Designing an antibody Fv against a Flavobacterium DUF4142 protein

Let's begin with an arginine. It sat on a helical face of our target, a DUF4142 domain-containing protein from Flavobacterium, and the starting antibody surrounded it with an aspartate and a pair of tyrosines. Nearby, the target offered a patch of leucine, proline and tyrosine, bordered by charged side chains.

Here is the target: MTISEKEETEASFFISTAKITQSIISKSQIAQQKSSDAIVQELGKRIEFQENQILNEISELATLKLIVVTEINATHKRDLYNLVDANGSDFNYIYLNAINEALKKQIELFETISRETNDKQILQVVLRYLPEQYKLLREIERIKKENV

And here is the starting Fv: VH: DVQLQESGPSLVKPSQTLSLTCSVTGDSITRGFWSWIRKFPGNRLEYMGYVTSGGGSEYNPSLKSRISITRDTSKNQYYLDLNSVTTEDTATYYCANESGYYWGQGTLVTVSA VL: DIVLTQSPATLSVTPGNSVSLSCRASQSVKDYLHWYQQKSHESPRLLIKYATERDSGIPSRFRGRGRGTRFRLSINSVETEDFGMYFCQQVNVDGSTFGGGTKLEIK

Predicted structure:
Amino acid sequence: MTISEKEETEASFFISTAKITQSIISKSQIAQQKSSDAIVQELGKRIEFQENQILNEISELATLKLIVVTEINATHKRDLYNLVDANGSDFNYIYLNAINEALKKQIELFETISRETNDKQILQVVLRYLPEQYKLLREIERIKKENV
Amino acid sequence: DVQLQESGPSLVKPSQTLSLTCSVTGDSITRGFWSWIRKFPGNRLEYMGYVTSGGGSEYNPSLKSRISITRDTSKNQYYLDLNSVTTEDTATYYCANESGYYWGQGTLVTVSA
Amino acid sequence: DIVLTQSPATLSVTPGNSVSLSCRASQSVKDYLHWYQQKSHESPRLLIKYATERDSGIPSRFRGRGRGTRFRLSINSVETEDFGMYFCQQVNVDGSTFGGGTKLEIK
């Protein structure tokens, strides 16, 4: 892999991860405000905390590597609208599904970069957060089964 | 409930290969990174290496010439092979996930003529 | 290799009293430091991850602090179940290492 291909792969990782992480944060903030279920509210709080840690670490690292990570204000995708408009029992279902899918995408980004980079700083971030991402995914899957 | 369990011989002769198995239940070994650690007599811990979720491996540089960590996803197991052992490899061997949340019970391996 | 030096090697304490265990790194590890407890004939138990974050189910009497090269584990009001070995671990991707341990024993 050439230096240019390696840099492109790493830049794609930072940009895509920042995007999905901000989306997860926004959804979890909405869940804390709208959900009447204490379990879902606490989950949203935990997810927001962890995802902010990830966003801070990837943003700091991207800055050191002179990679521009731009917040995408087009977060008003259908999923976000579905959460804002959802009420009652439908809200928790829509949130848990949306977070499950977003977390899977985030995990895939980390898995992919772990195979394709030799950058020690990026690998350190992967080693720190990938186990936490899997732990959270397992908890979400459990809650979905109990709340169906 | 993720659980890890070491298995393998408790006695290995010098110059042979030490081979251990970690059996994982409650989660897939394709989800996360999985490690081997050993504890020598006298309570010194040494990190040996890990296998990645994609099946690659990373090793402690001091062991790199004689260690292999591999996996079999169909059995949900990962393995330690340590070649050319000496009595100084006598230790309790642990499997653990990379972040340290889950540990096996440990297995004492003695290397003796 | 990053050397972790734990002190004291042995700490004798009466239950109910508080203690502080030290771990020093030979070079900065930022907050990439974990604390484990290991009782006789048991596996290590993660107490504190990334210098300050208690693992799930760890009592609040355990508190970690530090960054860079100097780290401490505090145990307020030691209970009889707390006696055993305590290890710090640095988790740098270039190579993880453990400290030599502190034995916490009854006075």

The structures and binding effects I'll describe may be plausible, but all were computed and none measured. Antibody residues carry HC or LC, for heavy or light chain, and residues without a prefix belong to the target. Numbering runs sequentially along each chain. Every trial made a replacement in the working design, meaning the best one up to that point.

1. HC Y50E, in CDR-H2, scored below the starting design. The tyrosine had only grazed the target's L127, whereas the glutamate lay against K120 and formed a salt bridge with it. But the antibody also adopted a different pose, so the new charge pair may have come at the expense of the overall fit. The tyrosine stayed.

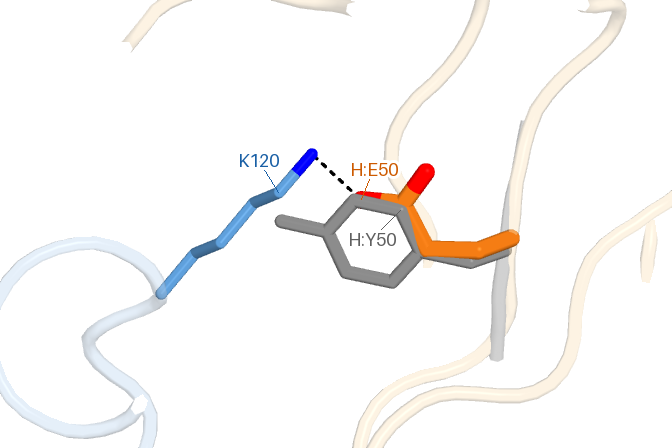
HC Y50E beside target K120, with the old binder laid onto the new pose, the old side chain gray, the new one orange and the target residue blue. In every panel, a dashed line is a polar contact in that particular model; the description keeps to bonds found in a majority of the models.

2. HC R31H, in CDR-H1, was predicted to be tolerated. The arginine had rested against the target's Y134 and paired with E141; histidine preserved only the contact with Y134. That salt bridge therefore seemed dispensable, as charge pairs exposed to water often are. With nothing gained, the working design kept its arginine.

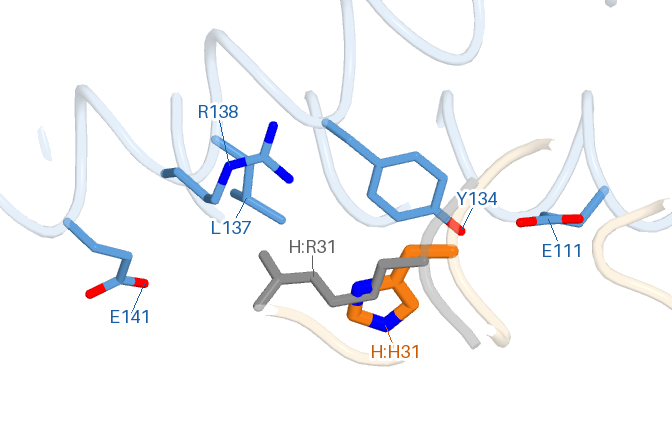
HC R31H with target E111, Y134, L137, R138 and E141.

3. With LC S56G, in CDR-L2, the modelled interaction stayed about the same. Serine had hardly reached the target's K135, and glycine made no lasting contact at all. There was apparently little to lose at this edge of the interface, and the replacement was not kept.

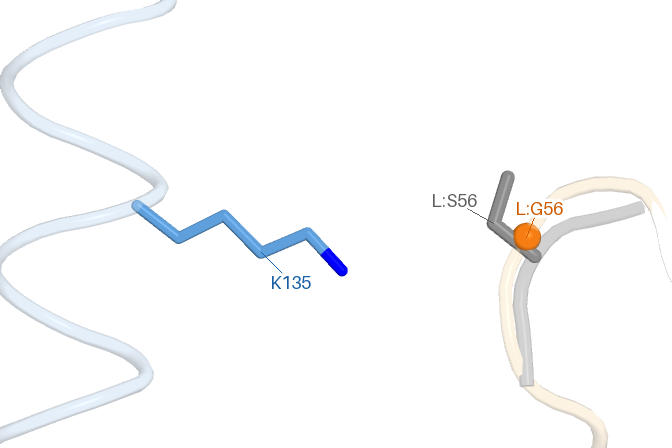
LC S56G near target K135.

4. HC S99D, in CDR-H3, was predicted to destabilize the complex. Like serine, aspartate sat against the target's P131, but it brought a negative charge close to E132. Elsewhere, HC Y102 lost its hydrogen bond to R138, and LC V93 came away from L127. I'd infer that a larger, charged group fitted poorly beside the proline, with repulsion perhaps adding to the cost. Serine remained.

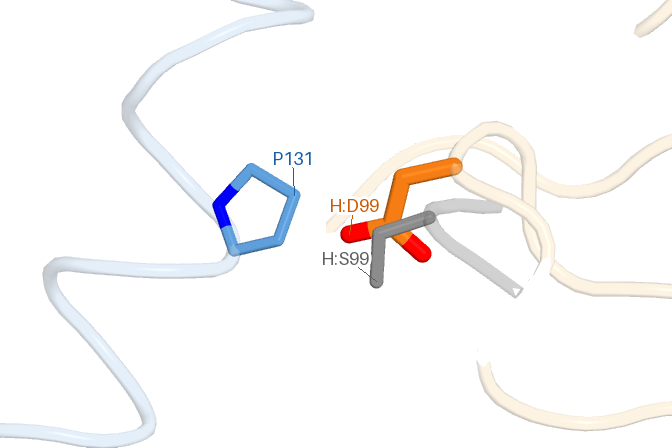
HC S99D beside target P131.

5. LC D31H, in CDR-L1, scored far below the working design and was dropped. This aspartate had formed the salt bridge to the target's R128, the arginine we began with. With histidine, which is bulkier and usually neutral, the antibody could not be placed reliably. That suggests the charge pair mattered, although there were no trustworthy new contacts to inspect.

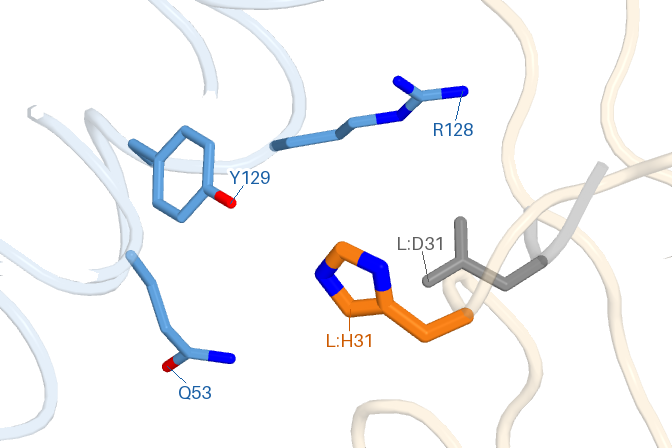
LC D31H with target Q53, R128 and Y129.

6. HC Y50K, in CDR-H2, came out about level with the working design. Lysine brushed the target's L127 as lightly as tyrosine had, while on the other chain LC Y50 gained a hydrogen bond to the backbone of R128. So HC position 50 did not seem to need a ring, and glutamate's earlier penalty more likely reflected its charge or the altered pose. Lysine was not adopted.

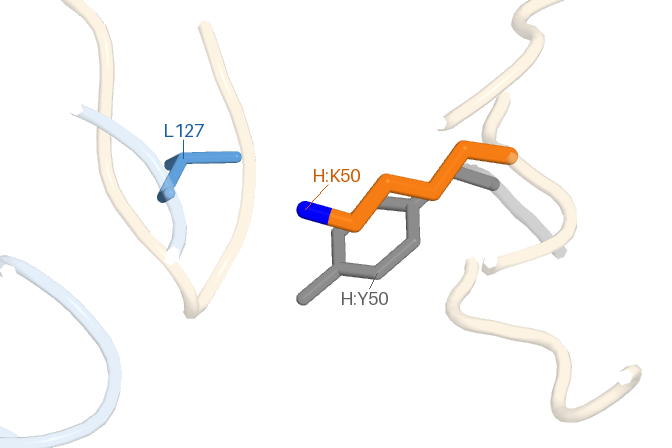
HC Y50K near target L127.

7. The modelled interaction got weaker with HC S99K, in CDR-H3. Lysine maintained the contact with the target's P131 and even added a hydrogen bond to the backbone of L127, so the contacts alone did not explain the result. Since both charges had now fared worse, the position probably preferred something small and neutral, and serine was retained.

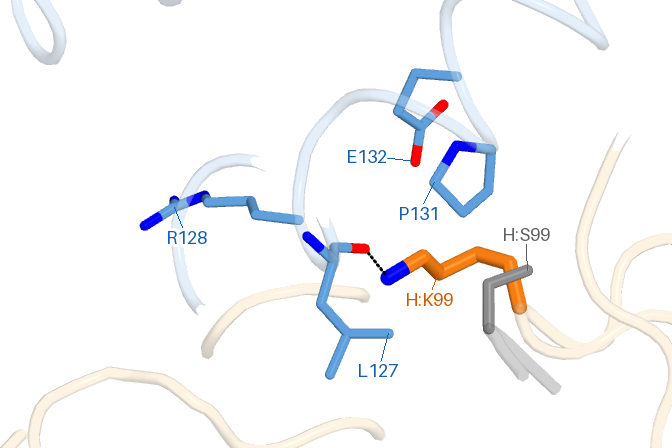
HC S99K among target L127, R128, P131 and E132.

8. HC G32R, in CDR-H1, was predicted to be severely damaging and was discarded. Glycine had made only glancing contact with the target's E111 and Y134, yet with arginine no dependable arrangement of the complex emerged. Glycine fits tight spaces and allows unusual backbone angles, and either property might have been needed here.

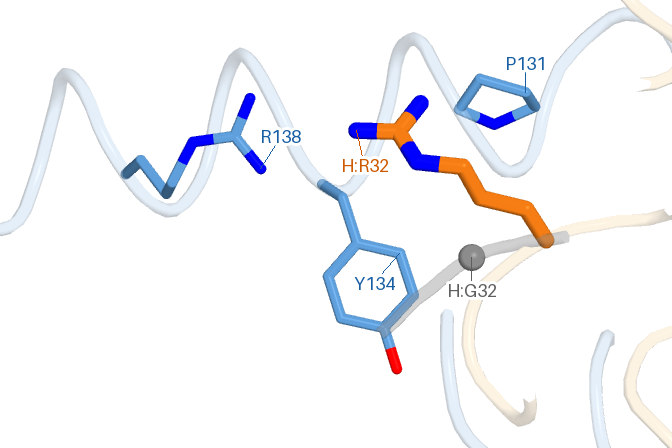
HC G32R with target P131, Y134 and R138.

9. HC G32M, at the same position, scored far below the working design. Glycine's light touch on the target again gave way to an uncertain pose. Methionine is uncharged, so arginine's charge could not account for both results; bulk or loop shape was the likelier cause. Glycine stayed, a reminder that a residue can matter while touching very little.

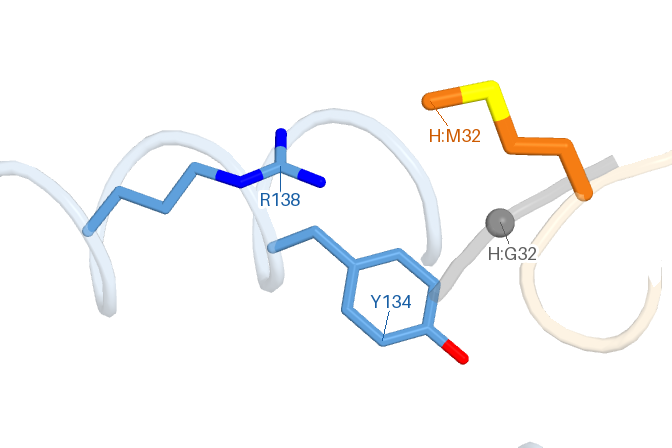
HC G32M with target Y134 and R138.

10. HC D27F, in CDR-H1, was predicted to be advantageous and entered the working design. Aspartate had lain against the target's R138 in a salt bridge, while phenylalanine settled on Y134, a natural partner for an aromatic ring. Its neighbours adjusted too: the backbones of HC G26 and HC G32 gained hydrogen bonds to R138 and Y134, respectively, and HC R31 paired with E111. In exchange, HC F33 left L130, and the hydrogen bonds from HC S53 to E111 and HC Y102 to R138 disappeared. The benefit may have come from the ring, the resettled loop, or both.

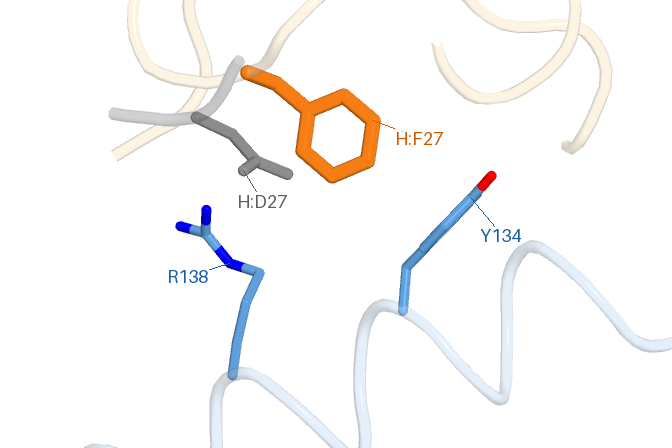
HC D27F with target Y134 and R138.

11. With HC E98F, in CDR-H3, the modelled interaction got stronger. In the working design, glutamate had scarcely met the target's L127, whereas phenylalanine packed against it. Covering a leucine with a hydrophobic ring avoids the cost of stripping water from a carboxylate. That plausibly outweighed losing the HC G32 hydrogen bond to Y134 and an HC F33 contact with V126. The replacement was carried forward alongside HC D27F.

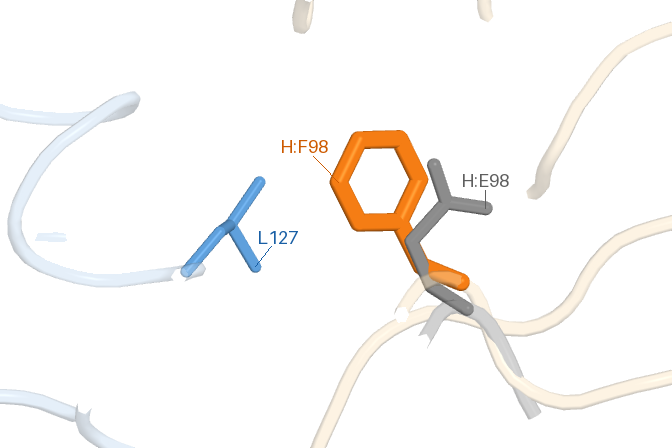
HC E98F beside target L127.

12. LC Y32T, in CDR-L1, was predicted to be tolerated, though it was not kept. Tyrosine had hydrogen-bonded to the target's E57 and leaned on Q124 and R128; threonine just skimmed Q124. Other LC contacts with R128, Q124 and K120 went as well. Meanwhile HC F27 reached R138, HC G32 regained its bond to Y134, and HC F33 returned to V126, so one chain may have compensated for the other.

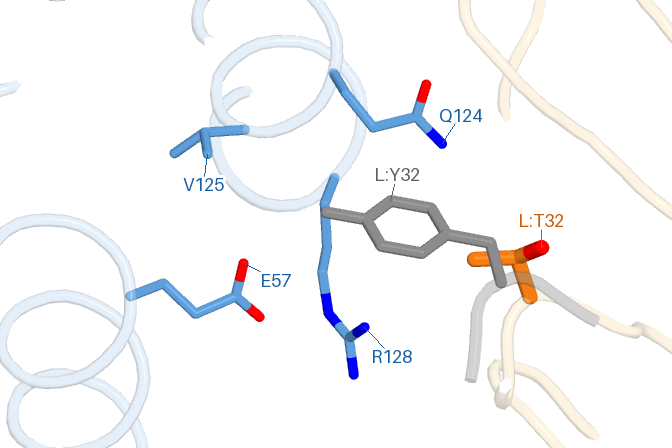
LC Y32T with target E57, Q124, V125 and R128.

13. HC F33H, in CDR-H1, left the predicted stability essentially unchanged. Histidine lay against the target's L127 just as phenylalanine had, suggesting that a more polar ring could supply much the same surface. The working design held on to phenylalanine.

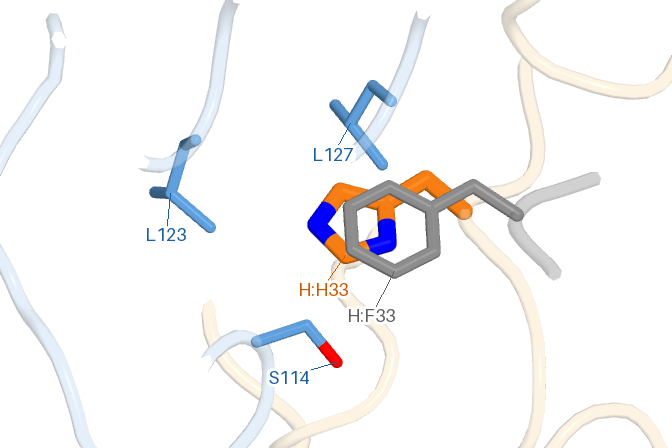
HC F33H among target S114, L123 and L127.

14. HC Y101L, in CDR-H3, scored on a par with the working design. Tyrosine had covered the target's P131, E132 and K135 and hydrogen-bonded to E132, while leucine found no consistent partner. HC F33 picked up L123, and the salt bridge to K120 passed from LC D94 to HC E58. Those shifts did not clearly explain why so much contact could be spared. Tyrosine was left in place.

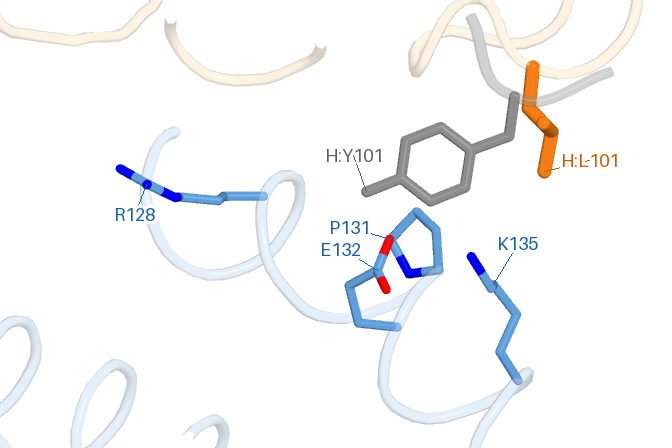
HC Y101L with target R128, P131, E132 and K135.

15. HC S53N, in CDR-H2, was predicted to stabilize the complex and joined the working design. Serine had been hydrogen-bonded to the target's S114. Asparagine preserved that bond, added another to the backbone of E111 and rested against R115. Its amide reaches farther and can both donate and accept hydrogen bonds, which probably suited this polar stretch of helix.

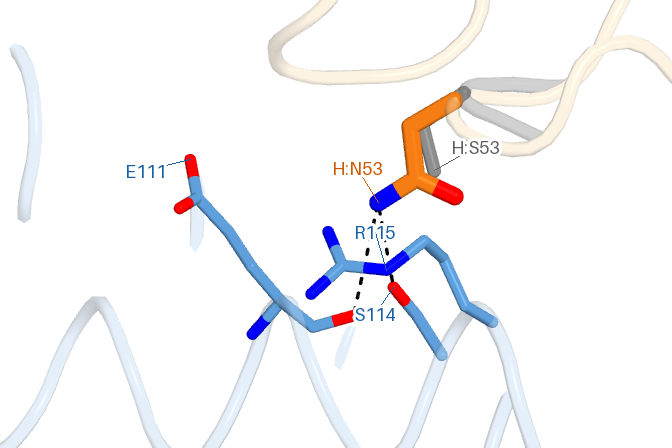
HC S53N beside target E111, S114 and R115.

16. LC E53D, in CDR-L2, made no appreciable difference to the modelled interaction and was not taken up. Glutamate had formed a salt bridge with the target's R128, and aspartate, one carbon shorter, had no stable contact. Perhaps that bridge was expendable because LC D31 already supplied the arginine with an opposite charge.

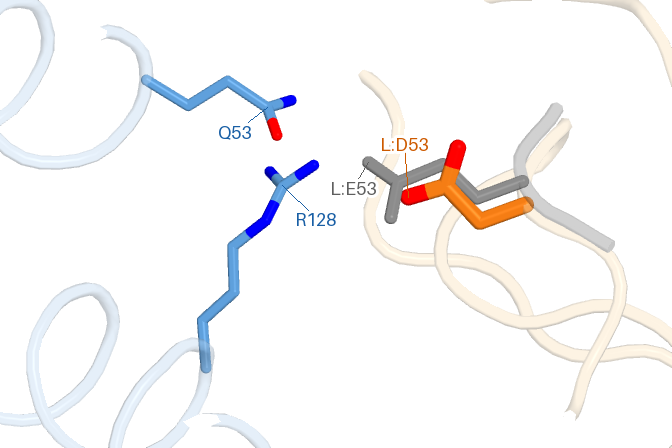
LC E53D near target Q53 and R128.

So where did we end up? The best design was HC D27F/E98F/S53N, with the LC unchanged. It scored far above the start, and its interface was predicted with confidence.

Here is its sequence: VH: DVQLQESGPSLVKPSQTLSLTCSVTGFSITRGFWSWIRKFPGNRLEYMGYVTNGGGSEYNPSLKSRISITRDTSKNQYYLDLNSVTTEDTATYYCANFSGYYWGQGTLVTVSA VL: DIVLTQSPATLSVTPGNSVSLSCRASQSVKDYLHWYQQKSHESPRLLIKYATERDSGIPSRFRGRGRGTRFRLSINSVETEDFGMYFCQQVNVDGSTFGGGTKLEIK

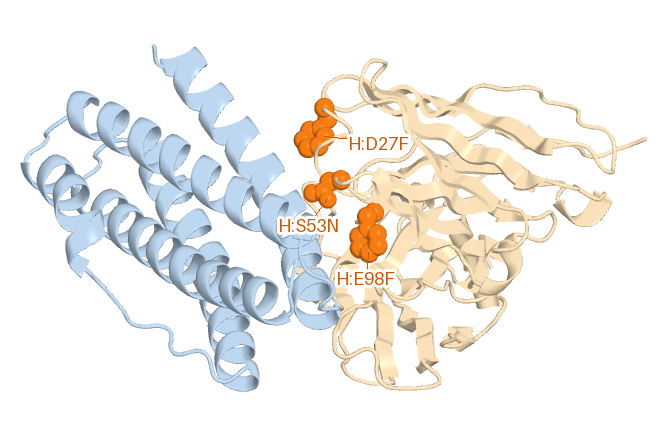
The whole final complex, with the target pale blue, the binder pale orange and the side chains of HC D27F/E98F/S53N as orange spheres.

What, then, did this target want from a binder? The predictions favored aromatic rings over its hydrophobic patch: HC F27 on Y134, and HC F98 on L127 together with HC F33, where histidine also served. Beside that patch they favored a neutral amide, HC N53, reaching E111, S114 and R115. At the target's R128, they favored keeping the acid at LC D31.

Around those positions, LC K49 and LC D55 paired with E132 and K135, and the backbones of LC V91 and LC V93 bonded to Q124, though none of these was tested by replacement. HC R31, HC Y101, LC Y32, LC E53 and LC S56 each tolerated the one alternative tried.

The predictions argued against long side chains in place of HC G32, either charge in place of the small HC S99, glutamate at HC position 50 and histidine at LC position 31. Above all, they favored matching each side chain to the surface and space in front of it over simply adding salt bridges.